# Fitting a minibinder to a pyridoxamine 5'-phosphate oxidase domain

A site that mixes hydrophobic side chains with polar loops poses a chemical problem: a binder must cover the greasy surface without stranding polar groups away from water. Here the site belongs to a bacterial pyridoxamine 5'-phosphate oxidase N-terminal domain-containing protein, and its partner is a 92-residue helical minibinder. All structures and changes in binding are computational predictions, unconfirmed by measurement.

Target sequence: MKDIRELKARLATLFAEQYFAVLATRSTDRIHTTLVAFAAADDLKTLFVCTPRATRKYSNLKLNPSVSLLVHNSANMATDIRQAMAVTISGDAAEVPENRLEGARRVYLGKQPHMSDFVRSPNTAIIEVAVRRYDVVAHFQDVTILEIREDRIVAP

Starting binder: GKSPEERAKEKRRAKMPELASALKDVLKNSFSSAEDSNLFARGPPPSVLFKKILEIAKERGNLHPAFKNFDVDAWTQGENLKIIAFAVSQLD

A model of the two together, with the target as the first chain:
């Protein structure tokens, strides 16, 4: 049993140290995975991804907003068994509406500061992922779950 | 008056779209699965990450000609991260 405060701190550290995630999106009958540059909001309730609108991941998430992301610090080495952490993030993706766009840009560019022209292009969508659940895997097979219920992060 | 350093930076910046497009092709052809994501495991120094991406692409026979004699160290870490992050954002 893990302390929620400690788990949140470990998640925040992982997200501060990692720049890319594997994003899984779905069409009607197929799953697509791709690498994405991401940013996590400080409250751990939202992640942001930016994508050109002319991509499969954009088309998929418009069709099916349920997405998954994988963030990890494993180097695929034997020593990672003790110290490696992988986090699966399950959530619902949507394009950020106009009234929240400035805030989303600020968070994303805080993590990805060299992406200003890309983020501001009219061909680029800023996607917010409303996190439902974190599945934290550490120590080989130890799984800890955090959920977002009624705007609170809880250990079920 | 621009300094020699400022002129070199402008020349490198003008090449960035071509390099990012070339890197997208490398990533698409060499890094299409979650197993390849271990390159990102340690919050990368951008120049180290860039060198590893090119090394793996070379080993897998997917090195784009734009990178055959590419001098990663001539670019600042921020420029390397920008090229990488842009290329990653373009993956389909």
């Amino acid at each position: 049993m893990k302390d929620i405060r400690e788990l949140k701190a470990r998640l925040a550290t992982l997200f501060a140290e990692q720049y890319f995630a594997v994003l899984a999106t779905r069409s009607t009958d197929r799953i697509h995975t791709t690498l994405v540059a991401f940013a996590a909001a400080d409250d751990l309730k939202t992640l942001f991804v930016c994508t050109p609108r002319a991509t499969r991941k954009y088309s998929n998430l418009k069709l099916n907003p349920s997405v998954s992301l994988l963030v990890h610090n494993s180097a695929n080495m034997a020593t990672d068994i003790r110290q490696a952490m992988a986090v699966t993030i399950s959530g619902d993706a949507a394009e950020v509406p106009e009234n929240r766009l400035e805030g989303a840009r600020r968070v994303y560019l805080g993590k990805q500061p060299h992406m200003s022209d890309f983020v501001r292009s009219p061909n680029t969508a800023i996607i917010e992922v409303a996190v439902r659940r974190y599945d934290v895997v550490a120590h080989f097979q130890d799984v800890t779950i955090l959920e977002i219920r009624e705007d609170r992060i809880v250990a079920p | 008056g621009k300094s020699p350093e400022e002129r070199a930076k402008e020349k490198r910046r003008a090449k960035m779209p071509e390099l990012a497009s070339a890197l997208k092709d490398v990533l698409k052809n060499s890094f299409s699965s979650a197993e390849d994501s271990n390159l990102f495991a340690r919050g990368p120094p951008p120049s180290v990450l860039f060198k590893k991406i090119l090394e793996i692409a070379k080993e897998r026979g997917n090195l784009h000609p734009a990178f055959k004699n590419f001098d990663v160290d001539a670019w600042t870490q921020g420029e390397n991260l920008k090229i990488i992050a842009f290329a990653v954002s373009q993956l389909d």

The binder meets the target through helix 2, helix 4 and its C-terminal tail. Each trial mutates the current lead, initially this starting design, and is compared with it.

## Trial 1: arginine 42 to tryptophan

If the binder changes arginine 42 to tryptophan, the complex is predicted to form about as readily. This helix 2 arginine only grazes target Gln18, Asn73, Ala75 and Asp80, so there is apparently little to lose. Tryptophan finds no lasting partner, and binder Asp92 stops packing against target Arg56.

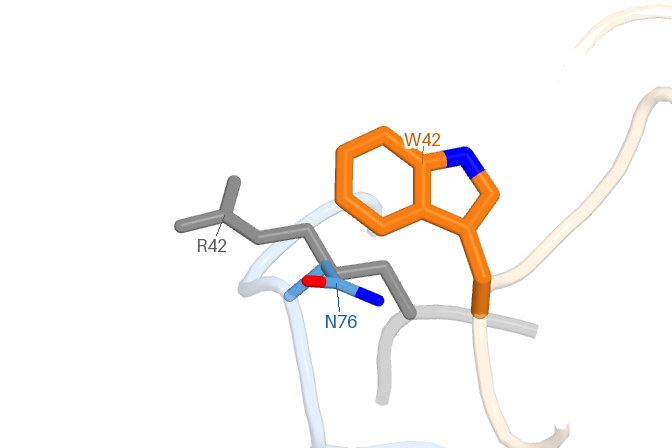
Arginine 42 (gray) to tryptophan (orange), with target Asn76 (blue). Each close-up shows one of several predicted models, with close polar atoms joined by dashes; the discussion ignores those that don't recur across predictions.

## Trial 2: leucine 91 to glutamate

Think of leucine 91 to glutamate as a large downgrade to predicted binding. This tail leucine hydrogen-bonds through its backbone to target Lys57, whereas the variant cannot be placed reliably. The new charge may be unwelcome, but the backbone contact does not explain why.

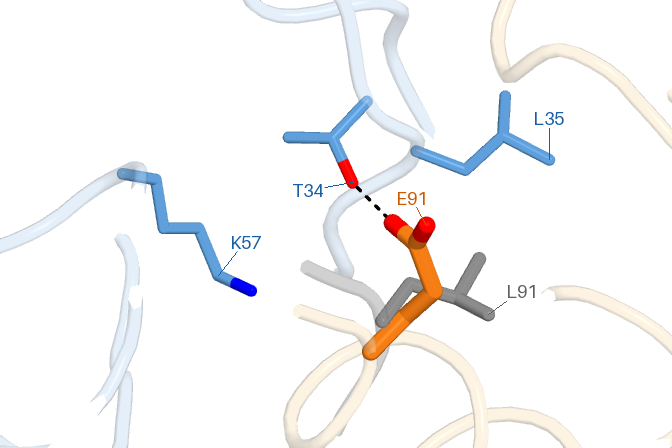
Leucine 91 to glutamate, with target Thr34, Leu35 and Lys57.

## Trial 3: alanine 41 to proline

The alanine 41 to proline variant seems, in the model, to bind far less strongly than the current lead. Alanine rests against target Asn73 and Ser74; with proline, no dependable complex emerges. Proline lacks the amide hydrogen that helices use, so it plausibly distorts helix 2.

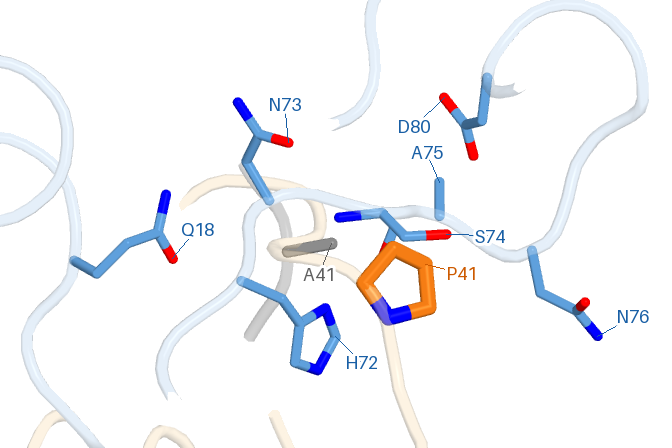
Alanine 41 to proline, with target residues including Gln18, His72, Asn73 and Ser74.

## Trial 4: phenylalanine 40 to tryptophan, aspartate 92 to glutamine

Flag phenylalanine 40 to tryptophan with aspartate 92 to glutamine as much looser, by prediction. Binder Phe40, in helix 2, lies against target Phe20 and Leu35, while the tail's Asp92 touches target Thr55 and hydrogen-bonds to His32 and Arg56. The variant's placement is uncertain. Either a larger ring or lost charge beside Arg56 could be responsible.

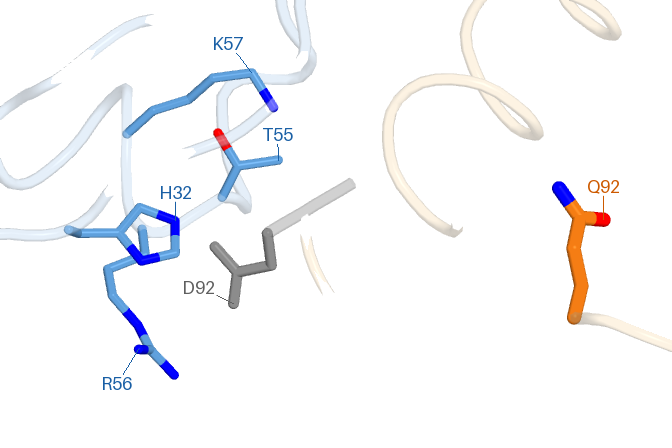
Aspartate 92 to glutamine, with target His32, Thr55, Arg56 and Lys57.

## Trial 5: valine 88 to tyrosine

If the binder changes valine 88 to tyrosine, the complex is expected to form far less readily. From helix 4, valine nestles among target Phe20, Leu35 and Val36. The variant has no reliable docked arrangement, suggesting that this hydrophobic patch cannot accommodate a long, hydroxyl-tipped ring.

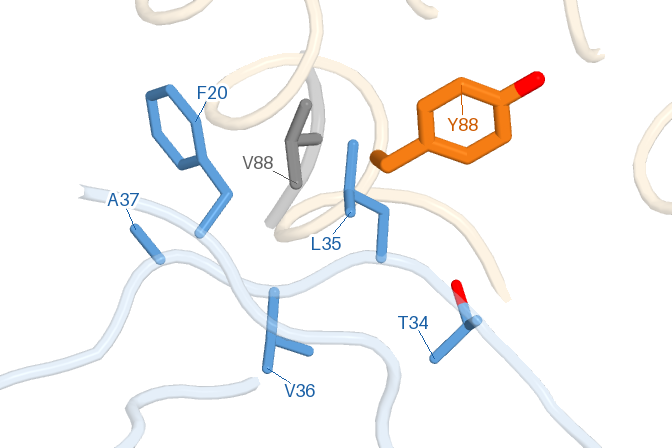
Valine 88 to tyrosine, with target Phe20 and Thr34 through Ala37.

## Trial 6: alanine 34 to tryptophan

Think of alanine 34 to tryptophan as neutral for predicted binding. Neither side chain keeps contact with the target from this helix 2 position, and hydrophobic bulk presumably earns nothing unless it is buried.

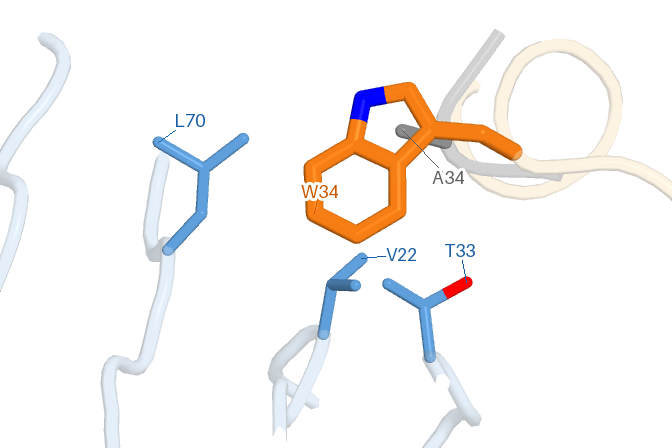
Alanine 34 to tryptophan, with target Val22, Thr33 and Leu70.

## Trial 7: serine 32 to leucine

The serine 32 to leucine variant appears, as modelled, to bind about as strongly as the current lead. Neither residue engages the target steadily from this loop, which probably explains the tolerance. Elsewhere, binder Asp92 loses its packing against target Arg56.

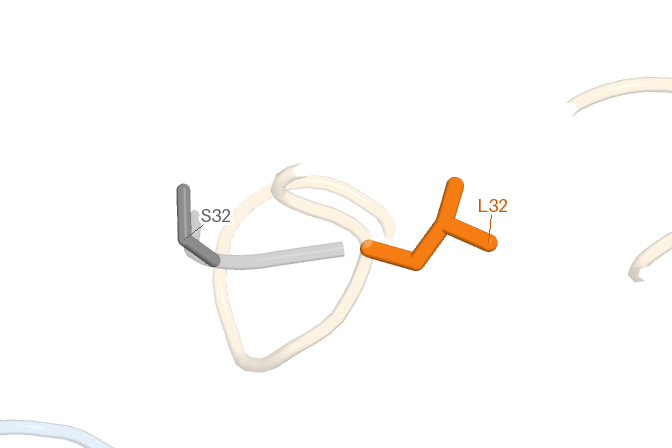
Serine 32 to leucine, with no target residue near enough to show.

## Trial 8: leucine 91 to glutamine

Mark leucine 91 to glutamine as probably indistinguishable from the current lead in computed binding. The backbone hydrogen bond to target Lys57 survives. Glutamine resembles glutamate in shape but is uncharged, so the loss in trial 2 likely reflects charge more than the removal of leucine.

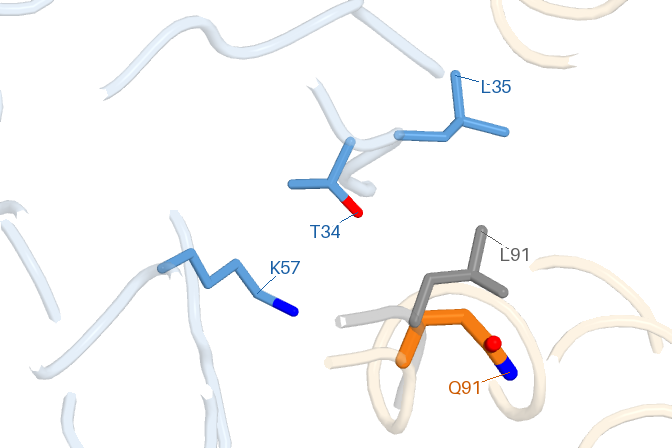
Leucine 91 to glutamine, with target Thr34, Leu35 and Lys57.

## Trial 9: phenylalanine 40 to leucine, alanine 85 to glutamate

If the binder changes phenylalanine 40 to leucine and alanine 85 to glutamate, the complex is predicted to form far less readily. Binder Phe40 covers target Phe20 and Leu35, and Ala85, in helix 4, meets target Met115. The variant cannot be positioned with confidence. Lost aromatic packing and a buried charge are both plausible causes, which this trial cannot separate.

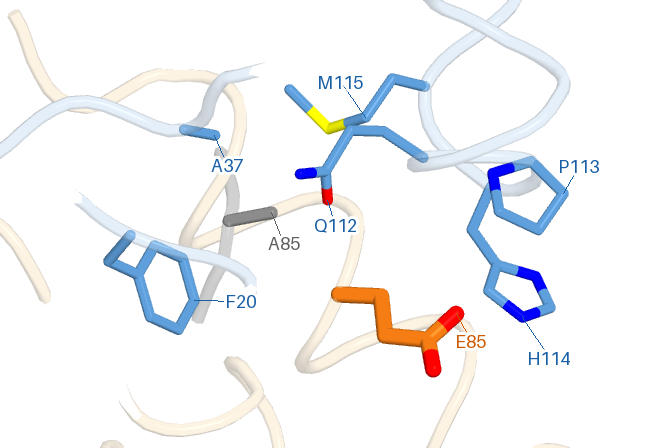
Alanine 85 to glutamate, with target Phe20, Ala37 and Gln112 through Met115.

## Trial 10: lysine 82 to glycine

Think of lysine 82 to glycine as a large upgrade to predicted binding. The helix 4 lysine leans on target His114, whereas glycine only brushes Pro113 and Met115. Binder Met16 and Glu79 now pack against His114 instead. Although glycine usually destabilizes helices, removing a long, charged side chain may let this target loop settle against the binder. The variant becomes the current lead.

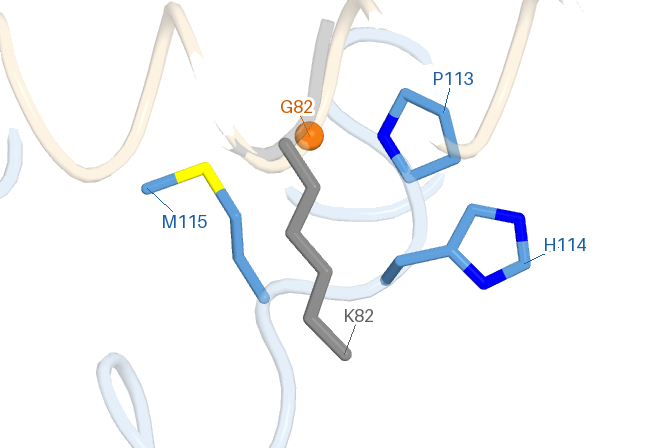
Lysine 82 to glycine, with target Pro113, His114 and Met115.

## Trial 11: aspartate 36 to leucine

The aspartate 36 to leucine variant seems, by computation, to bind more strongly than the current lead. Aspartate has no stable target partner, while leucine reaches from helix 2 to target Leu35. Replacing a carboxylate with hydrocarbon probably extends the hydrophobic interface. The mutation is carried forward.

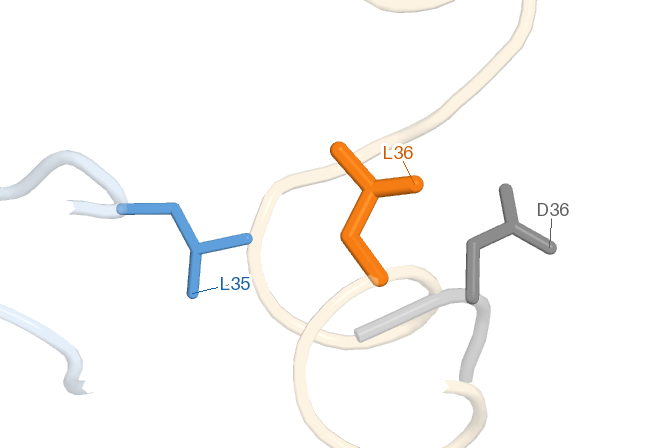
Aspartate 36 to leucine, with target Leu35.

## Trial 12: serine 33 to valine, phenylalanine 86 to threonine

Flag serine 33 to valine with phenylalanine 86 to threonine as tighter than the current lead, by prediction. In helix 2, serine only skims target Leu35, whereas valine packs against both Val22 and Leu35. In helix 4, threonine keeps phenylalanine's contact with target Phe118. Binder Gln90 gains contacts with target Pro52 and Phe118, although binder Asp92 loses a backbone hydrogen bond to Arg56. Added hydrophobic contact, reduced crowding or both may contribute. Both mutations are kept.

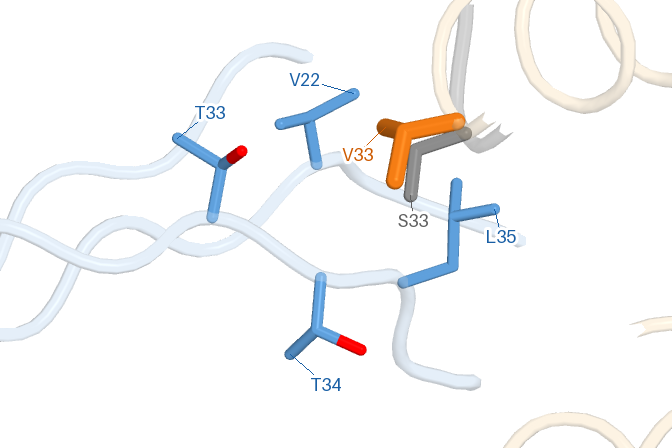
Serine 33 to valine, with target Val22, Thr33, Thr34 and Leu35.

## Trial 13: glutamine 90 to leucine

If the binder changes glutamine 90 to leucine, the complex is expected to form about as readily. At the end of helix 4, leucine retains glutamine's contact with target Phe118 but gives up Pro52. Greater hydrophobicity may offset that loss. The current lead stands.

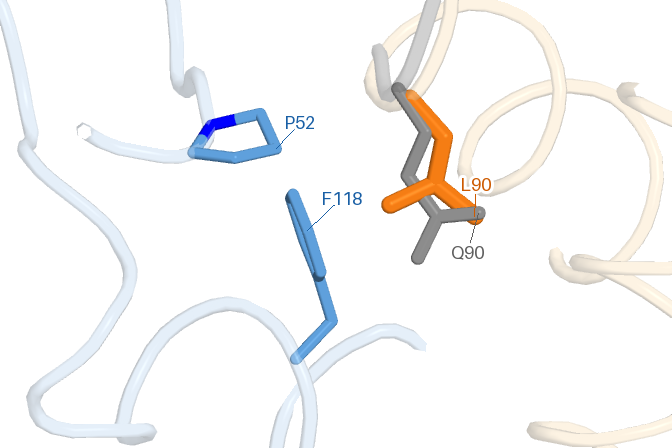
Glutamine 90 to leucine, with target Pro52 and Phe118.

## Trial 14: asparagine 38 to glutamine

Think of asparagine 38 to glutamine as neutral for modelled binding. This helix 2 asparagine now only brushes target His72 and Ala75, and glutamine is similarly loose against Asn76. One marginal amide apparently replaces another, and asparagine stays.

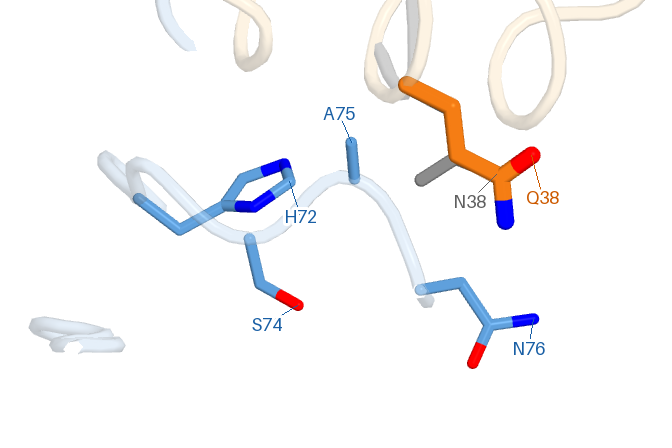
Asparagine 38 to glutamine, with target His72, Ser74, Ala75 and Asn76.

## Trial 15: asparagine 38 to threonine, alanine 85 to isoleucine

The variant combining asparagine 38 to threonine and alanine 85 to isoleucine seems, in the model, to bind far less strongly than the current lead. Threonine firms up the contact with target Ala75, and isoleucine adds target Gln112 to alanine's partners, Phe20 and Met115. However, binder Met16 loses target His114, binder Val33 trades Leu35 for Thr34, and binder Ala41 loses its backbone hydrogen bond to Gln18. Isoleucine may wedge the surfaces apart, though neither mutation is tested alone. Neither is kept.

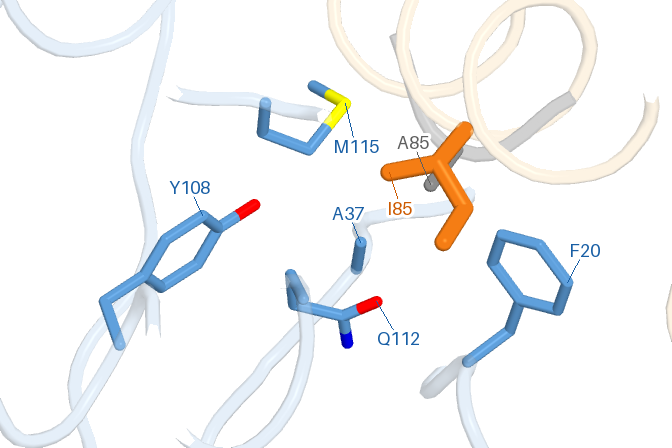
Alanine 85 to isoleucine, with target Phe20, Ala37, Tyr108, Gln112 and Met115.

## The resulting design

The best design combines lysine 82 to glycine, aspartate 36 to leucine, serine 33 to valine and phenylalanine 86 to threonine. Its predicted binding is far better than that of the starting design.

Final binder: GKSPEERAKEKRRAKMPELASALKDVLKNSFSVAELSNLFARGPPPSVLFKKILEIAKERGNLHPAFKNFDVDAWTQGENLGIIATAVSQLD

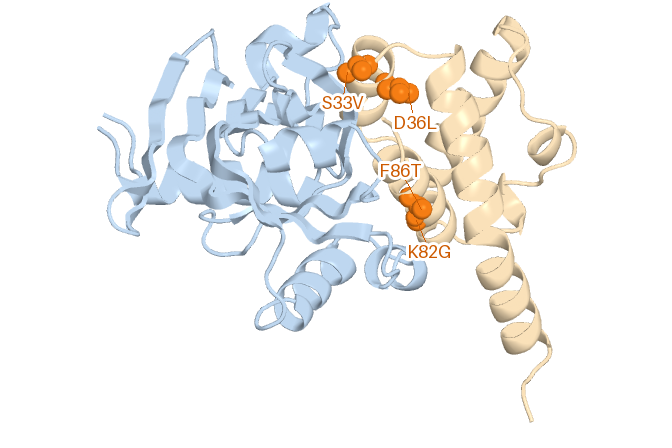
The final complex, with the target pale blue, the binder pale orange and the mutated side chains as orange spheres.

## What this target wants

The predictions favor hydrophobic cover for target Phe20, Val22, Leu35 and Val36, supplied by binder Val33, Leu36, Phe40, Leu81, Ile84, Ala85 and Val88. They also favor glycine at binder position 82, with Met16 and Glu79 meeting target His114. Binder Thr86, Ser89 and Gln90 cover target Phe118.

Polar contacts complete the modelled interface. Binder Ser37 hydrogen-bonds to target His72, and the binder's backbone bonds to Gln18 from position 41 and to Lys57 from positions 89 and 91. Salt bridges join binder Arg13 to target Asp117 and binder Asp92 to target Arg56.

In the binder, the predictions disfavor proline at 41, tyrosine at 88 and glutamate at 91. Keeping Phe40 and a small Ala85 looks prudent, although that evidence comes only from paired mutations. Added hydrophobic bulk brings no predicted gain at 32, 34 or 42, where it finds no target surface to cover.